# An antibody Fv against a DUF1488 family protein

The binder covered a surface of a DUF1488 family protein from Hyphomicrobiales that ran from an acidic N-terminal helix, through an alanine- and proline-rich loop, onto strands bearing both hydrophobic and charged side chains.

Target sequence: MATNPPSDETAAPRFVDCWVSREWRFTLGLDRRTGGRFLSTPVSGAMSAAEFEAYFAISAEEYDRFRADPAAAGPLLELCRLGRADDRRIPENVT

Starting design: VH: QVQLKQSGPGLVQPGGSLSITCTVSGFSLTNYPVHWVRQSPGKGLEWLGVIYVEGETDYNTPFTSRLSINKDNSKSQVFFKMNSLQSNDTAIYYCARLLQYPVRGNAYWGQGTLVTVSA VL: DIQMTQSPVILSVSPGERVSFSCRASQSISSKLHWYQQRTNGSPRLLIKYASTLMSGIPSRFSGSGSGTDFTLSINSVESEDIADYYCQQFYSEPRTFGAGTKLELK

This is the structural model for those sequences.
């Protein structure tokens, strides 16, 4: 409660999971704020062993393609994990 | 308040089918996936599958041939169906809203449905 | 599938003692682990999310630590209401898997 709005159970989430790839470790979903689609995947934080989930905008065509063939997300996942997909990066702060 | 309420207990003959309705309140099925987990003396807590917000499903491998999860968003209901039950399927079956990343909010479980498979 | 190994099977302690529950994953799961409490005839109750984050409404005597493969749940002063089974669950990959549980009982 102190430093962020409550992550309460009654507020609708901004990011909504639609499908998860077990093998390739990414999630496809809907961004309720923009109406767009996202891909999310764990990325490494600086100076931390812990991973955190980062969210990246994708087109509807990319969503359909990655859902149909998860391996096709491989090149994008590499860019996300290397920090080279900032043009797609969506802030995950839910307010 | 977030709640998941499950239909009552079942007695199933070997080879029979199990149907459980999970009615949710305090959240929308268009915003959260719903998971199914069972608990048995032999295997403990065992994840069975999930239905995502737009209706995609994912089932744990041993159950893919006999498990079906569906939902009706307007009725706030999730439907669990499992076929070809045998005695080792005797368990308490739960529907649950589990946490995934980002880990916000809480996890909520139904009260459980005891299912007994006996000849 | 990722196997979660909990030890010991049973912890018998006196009220007021510190107790620790161990959970080990068969591969690194980063910090993607939850701890649940289950009282007799109850549904699982989330105690700690993401290895170390205490859930709202859970007493501050509970804490969690660890990352990678080794995780610990601790109660720094056990109370009678803490009698329950405790389970770890990984959410690193599906299928989500649970440990077999540790039973906490009072002497």
């Amino acid at each position: 409660m102190a430093t962020n709005p409550p992550s309460d159970e009654t507020a609708a989430p901004r990011f909504v999971d639609c499908w998860v790839s077990r093998e390739w470790r990414f999630t496809l979903g809907l961004d309720r704020r923009t109406g767009g689609r996202f891909l999310s995947t764990p990325v490494s934080g600086a100076m931390s062993a812990a991973e955190f989930e980062a969210y990246f905008a994708i087109s509807a065509e990319e969503y359909d393609r990655f859902r149909a063939d998860p391996a096709a997300a491989g090149p994008l996942l590499e860019l996300c994990r290397l920090g080279r997909a900032d043009d797609r990066r969506i802030p995950e702060n839910v307010t | 308040q977030v709640q998941l309420k499950q239909s009552g207990p079942g007695l199933v003959q070997p080879g029979g089918s199990l149907s459980i309705t999970c009615t949710v309140s305090g959240f929308s099925l268009t915003n959260y996936p719903v998971h199914w987990v069972r608990q048995s003396p032999g295997k403990g807590l065992e994840w069975l599958g999930v239905i995502y917000v737009e209706g995609e499903t994912d089932y744990n491998t041993p159950f893919t041939s006999r498990l079906s999860i569906n939902k009706d968003n307007s009725k706030s209901q999730v439907f669990f169906k499992m076929n070809s039950l045998q005695s080792n399927d005797t368990a308490i079956y739960y529907c649950a809203r589990l946490l995934q990343y980002p880990v916000r909010g809480n996890a909520y479980w139904g009260q459980g449905t005891l299912v007994t498979v006996s000849a | 599938d990722i196997q979660m190994t909990q030890s010991p099977v049973i912890l018998s302690v006196s009220p007021g003692e510190r107790v620790s529950f161990s959970c080990r994953a068969s591969q690194s799961i980063s910090s993607k682990l939850h701890w649940y409490q289950q009282r007799t005839n109850g549904s699982p109750r989330l105690l700690i999310k993401y290895a170390s984050t205490l859930m709202s409404g859970i007493p501050s005597r509970f804490s969690g630590s660890g990352s990678g493969t080794d995780f610990t749940l601790s109660i720094n002063s056990v109370e009678s209401e803490d009698i329950a089974d405790y389970y770890c669950q990984q959410f690193y990959s599906e299928p989500r898997t649970f440990g077999a549980g540790t039973k906490l009982e009072l002497k």

All structures and binding outcomes here come from computed models, with nothing measured. Heavy- and light-chain residues carry the prefixes H: and L:, target residues carry none, and numbering is sequential along each chain. Each step was made on the running best, initially the starting design.

## The central strand and its flanks

Step 1, H:V53->K, brought a large predicted loss in binding. This CDR-H2 valine had rested against V16 and C18, and the lysine variant could not be placed confidently. A long, charged side chain probably suited that small hydrophobic patch poorly.

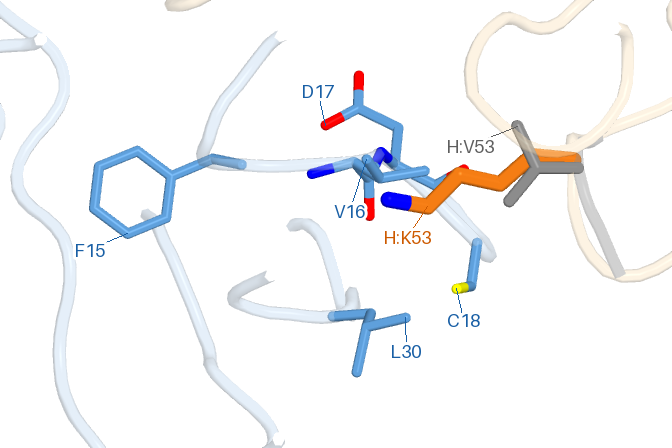
H:V53->K laid onto the earlier pose near V16 and C18, with the old side chain gray, the new one orange and target residues blue. Only one of the repeated predictions is pictured each time, with dashes for its possible hydrogen bonds; some don't hold up in repeat predictions, and the text doesn't count them.

In step 2, H:N106->D probably bound much worse than the running best. The CDR-H3 asparagine had hydrogen-bonded to E9 through its backbone. Aspartate kept that backbone but added a negative charge near the glutamate, which may explain why no reliable pose emerged.

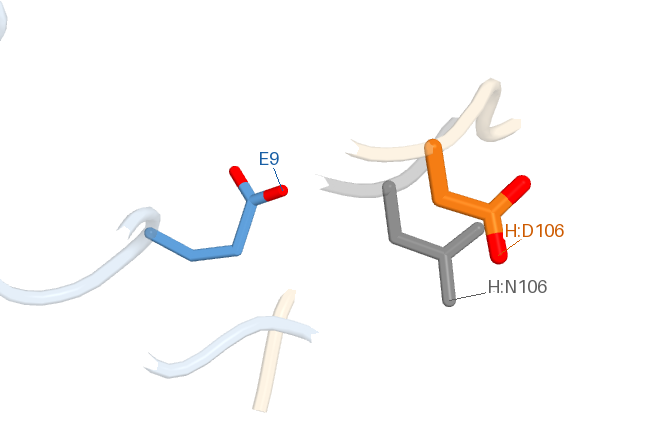
H:N106->D beside E9.

For step 3, H:N31->M, the binding outlook was strongly negative. In CDR-H1, the asparagine had lain against P13 and hydrogen-bonded to R32. Methionine left the complex uncertain, perhaps because it gave up the polar contact without supplying useful packing.

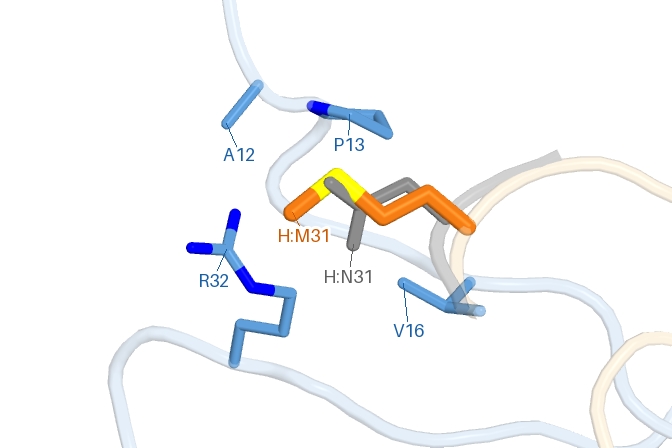
H:N31->M with A12, P13, V16 and R32.

Step 4, H:E54->G, gave a far weaker predicted binder. The CDR-H2 glutamate had both touched C18 and formed a salt bridge with R37. Glycine could do neither and may also have loosened the loop; the variant found no dependable pose.

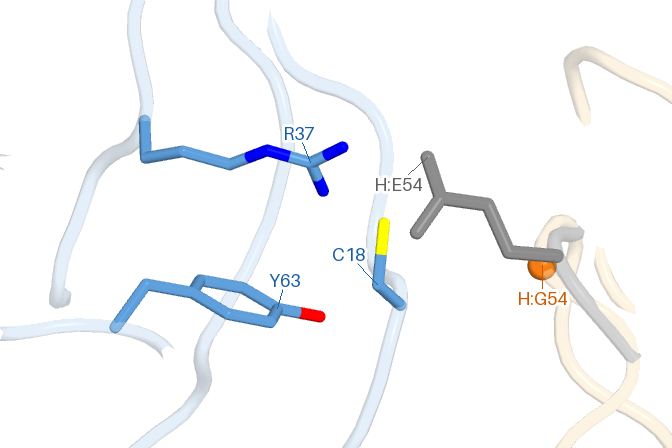
H:E54->G overlaid on the earlier pose, with C18, R37 and Y63.

Step 5, L:K32->D, sharply reduced predicted binding. The CDR-L1 lysine had paired with E53 while lying close to the like-charged R25. With aspartate, the docking became unreliable, suggesting that repulsion from E53 outweighed any attraction to R25.

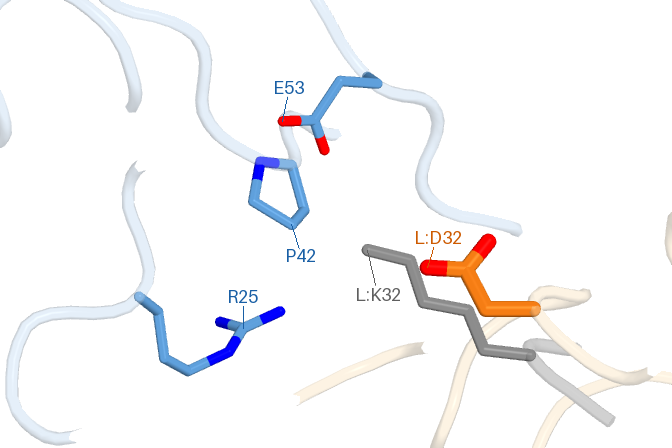
L:K32->D with R25, P42 and E53.

Relative to the running best, H:N31->T in step 6 was expected to bind far worse, and its pose was unresolved. Threonine was polar, but its short, branched side chain may have reproduced neither the asparagine's bond to R32 nor its fit on P13.

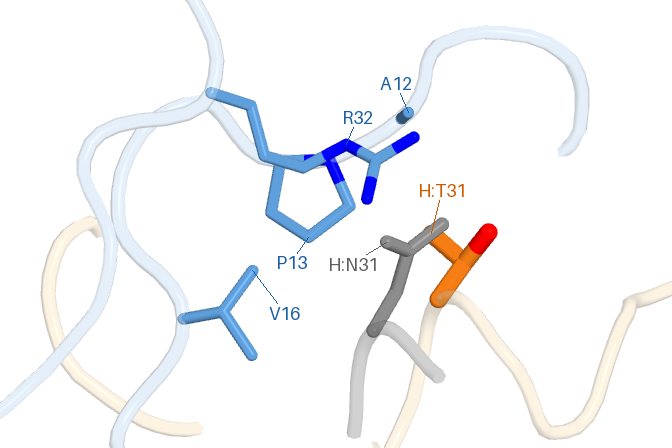
H:N31->T with A12, P13, V16 and R32.

## CDR-H1 and CDR-H2 along P13 to V20

Step 7, H:P33->T + H:Y52->H, had a very poor binding outlook. The proline had only grazed D17, whereas the tyrosine had covered C18, W19 and V20. No convincing complex formed in the model. A smaller, more polar ring or a less rigid CDR-H1 could have been responsible, and the pair did not separate them.

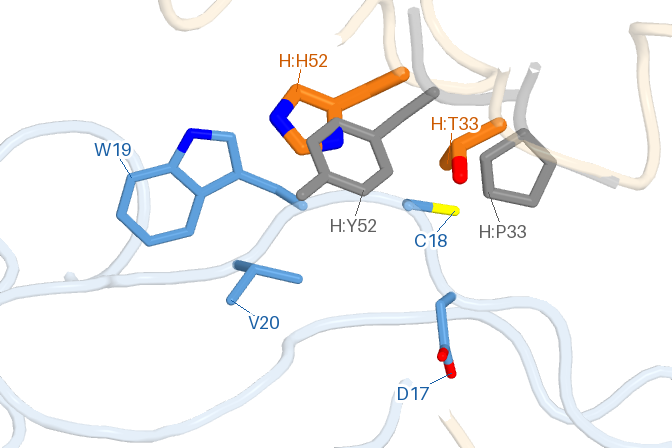
H:P33->T + H:Y52->H beside D17, C18, W19 and V20.

Step 8, H:P33->R, produced a much worse predicted binder. Arginine might have paired with D17, but no pose could be trusted. The proline's faint contact did not explain so large an effect; its compactness or its hold on the loop may have mattered.

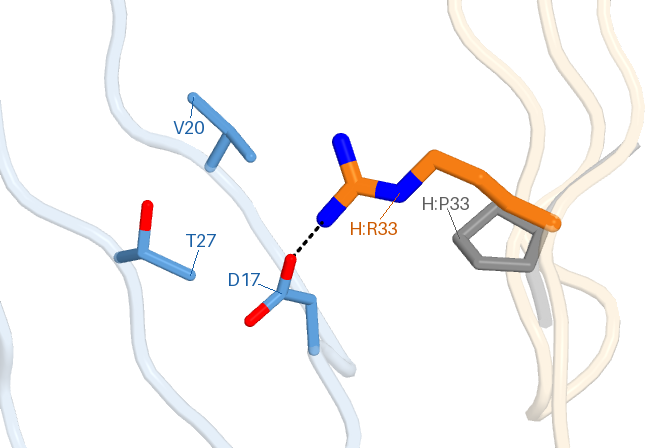
H:P33->R with D17, V20 and T27.

Step 9, H:N31->W, brought a predicted gain in binding and became the running best. Where asparagine had met P13 and R32, tryptophan spread across T10, A11, A12 and P13. The hydrogen bonds from H:N31 and the H:T30 backbone to R32 disappeared, as did the contact of H:P102 with Y55.

R32 therefore seemed dispensable when enough packing replaced it. The broad, flat indole probably covered these small residues in a way that methionine and threonine could not.

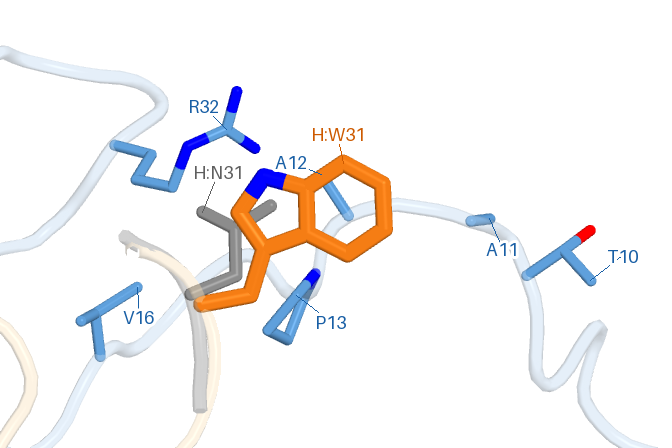
H:N31->W with T10 to P13, V16 and R32.

## The third loops and the edges of the site

In step 10, L:P95->K probably bound far worse than the running best. This CDR-L3 proline had barely reached R22, and the lysine variant lacked a credible pose. A positive charge near the arginine, a change in loop shape, or both could have been the cause.

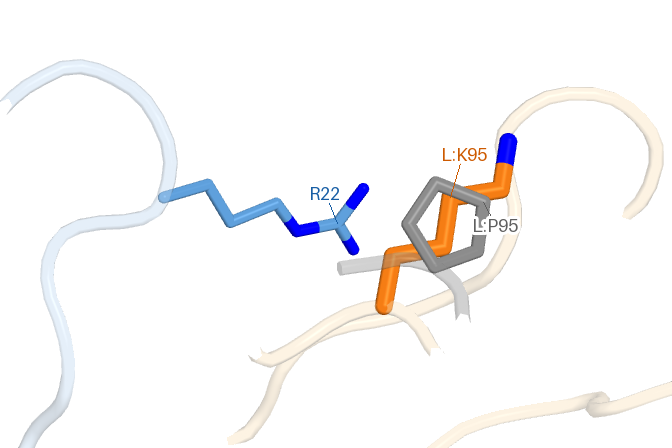
L:P95->K laid onto the earlier pose beside R22.

The binding outlook for step 11, H:V103->T, was also much poorer, with no settled placement on the target. This CDR-H3 valine had made no consistent target contact, so the contacts did not explain the cost of a similarly sized polar residue.

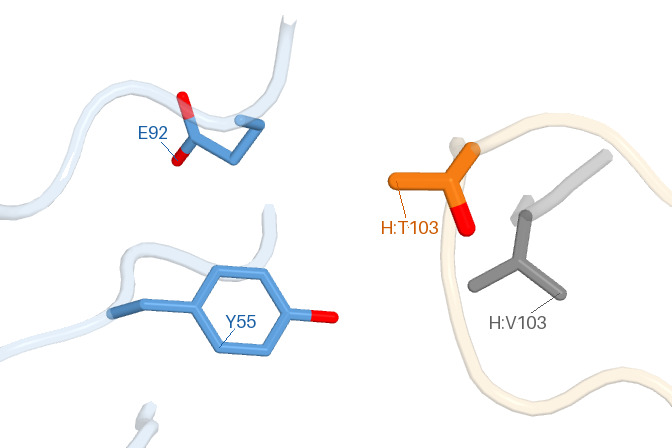
H:V103->T with Y55 and E92.

Step 12, H:Y32->K, made a far weaker binder in the prediction. The CDR-H1 tyrosine had lain against P13, and aromatic faces generally pair well with proline rings. Lysine offered no such face, which may be why its complex was poorly defined.

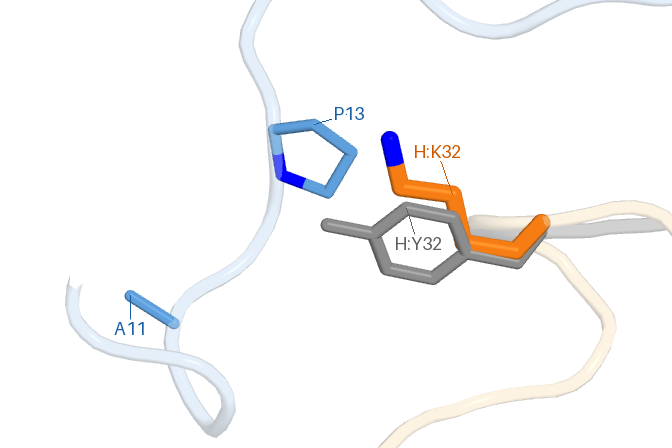
H:Y32->K overlaid on the earlier pose, with A11 and P13.

Step 13, H:Y108->N, caused a steep drop in predicted binding. The tyrosine, at the end of CDR-H3, had pressed against E9. Asparagine gave no reliable pose, probably because it was too small to replace the ring's surface.

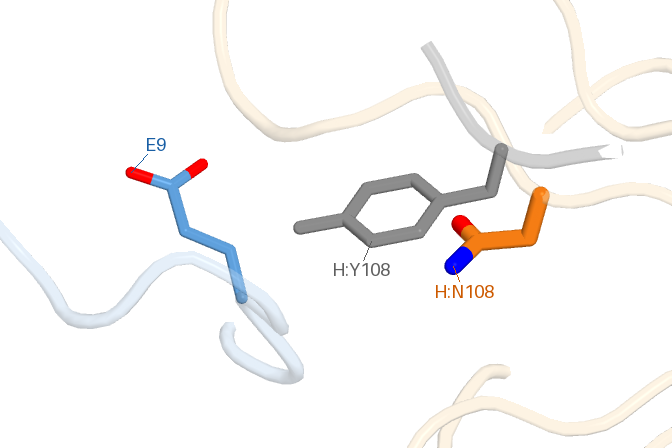
H:Y108->N beside E9.

Against the running best, H:Y59->G + L:Y92->D in step 14 was expected to bind much worse. H:Y59 in CDR-H2 had brushed R22, and L:Y92 in CDR-L3 had leaned on R25. Although aspartate could in principle pair with R25, the docking was uncertain. Two aromatic rings were removed together, so neither change could be blamed alone.

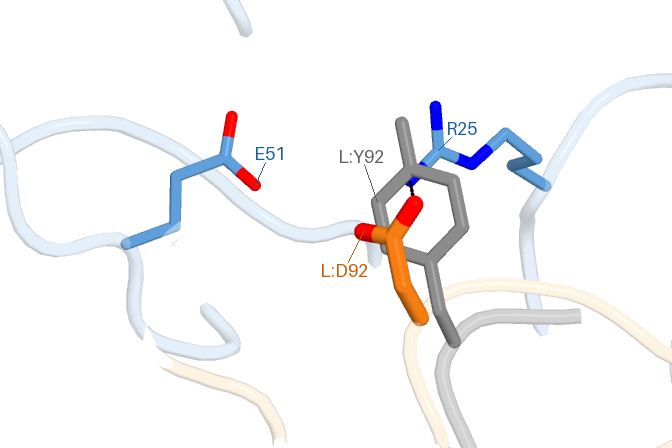
L:Y92->D with R25 and E51.

## Contacts at W19, E53 and E9

Step 15, H:Y52->F, had a positive binding outlook and was carried forward alongside H:W31. Phenylalanine kept the tyrosine's contacts with C18, W19 and V20 and added D17, while H:V53 gained a backbone-to-backbone hydrogen bond with D17. Dropping the hydroxyl may have let the ring settle closer to the strand. A preference for a nonpolar ring would also fit the earlier histidine result, though that variant carried a second change.

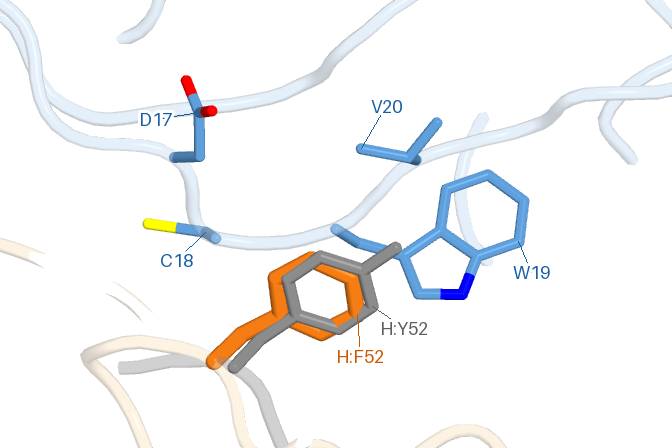
H:Y52->F beside D17, C18, W19 and V20.

Step 16, H:Y101->K + H:Y108->F, gave a better predicted binder and became the running best. In CDR-H3, lysine kept the tyrosine's packing on E53 and added a hydrogen bond from its own backbone to Y55. Phenylalanine stayed against E9, while the bond between H:V53 and D17 was lost.

A positive charge plausibly suited the neighbourhood of E53, although no salt bridge appeared. Taken with the asparagine variant, the result suggested that H:108 needed its ring more than its hydroxyl. Neither change was tested alone, so the gain belonged to the pair.

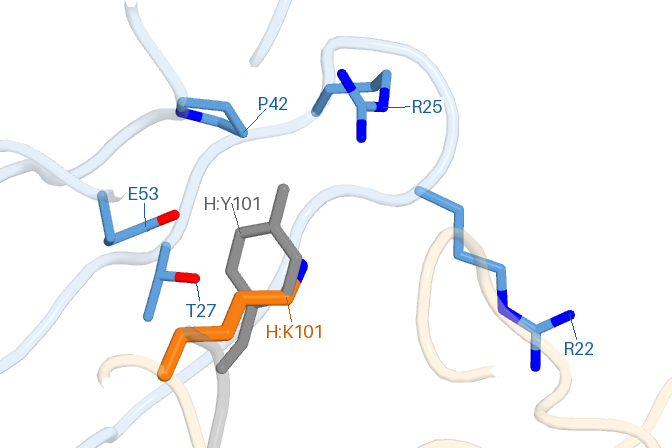
H:Y101->K with R25, P42 and E53.

In step 17, H:F27->P led to a large predicted loss. The CDR-H1 phenylalanine had only skimmed E9, and proline made no lasting target contact. Both the H:R97 salt bridge and the H:N106 backbone hydrogen bond to E9 vanished, suggesting that the phenylalanine had helped position the residues around that glutamate.

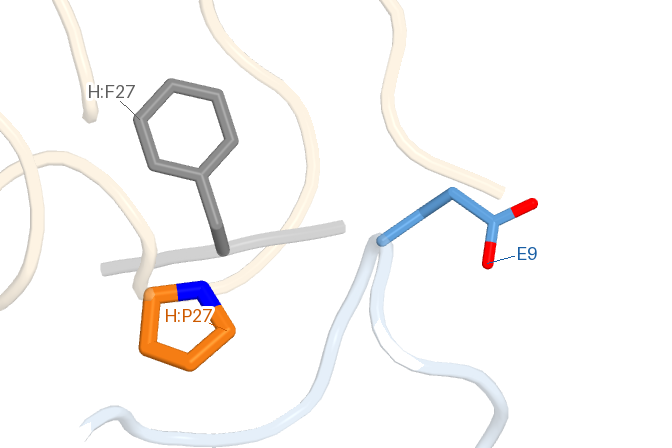
H:F27->P near E9.

## What the target wants from a binder

The best design was that of step 16, carrying H:N31->W + H:Y52->F + H:Y101->K + H:Y108->F. It had a confidently modelled interface and was predicted to bind far better than the start.

Final design: VH: QVQLKQSGPGLVQPGGSLSITCTVSGFSLTWYPVHWVRQSPGKGLEWLGVIFVEGETDYNTPFTSRLSINKDNSKSQVFFKMNSLQSNDTAIYYCARLLQKPVRGNAFWGQGTLVTVSA VL: DIQMTQSPVILSVSPGERVSFSCRASQSISSKLHWYQQRTNGSPRLLIKYASTLMSGIPSRFSGSGSGTDFTLSINSVESEDIADYYCQQFYSEPRTFGAGTKLELK

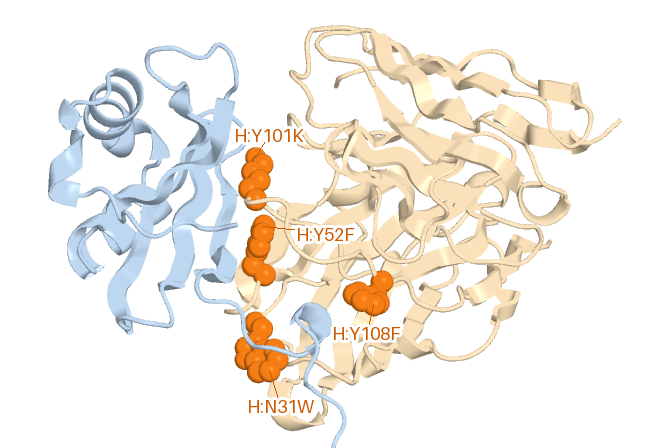
The whole final complex, with the target pale blue, the binder pale orange and side chains that differ from the start as orange spheres.

The predictions favored broad aromatic cover of A11 to P13, supplied by H:W31 and H:Y32. Along V16 to V20 they favored a nonpolar ring at H:52 and a compact hydrophobic residue at H:53. E9 was held by H:R97, the H:N106 backbone, H:V2 and an aromatic ring at H:108.

Around these patches, the acidic H:E54, H:E56 and H:D58 paired with R37, R67 and R22 respectively, although only H:E54 was varied. H:K101 and H:P102 met E53 and Y55, H:R104 reached V94 and T95, and L:Y92 lay on R25.

The predictions disfavored acids at H:106 and L:32, near target glutamates, and lysine in place of the packing residues H:Y32 and H:V53. They also favored keeping H:F27, H:P33, H:V103 and L:P95, whose replacement was costly in the models despite little or no direct contact with the target.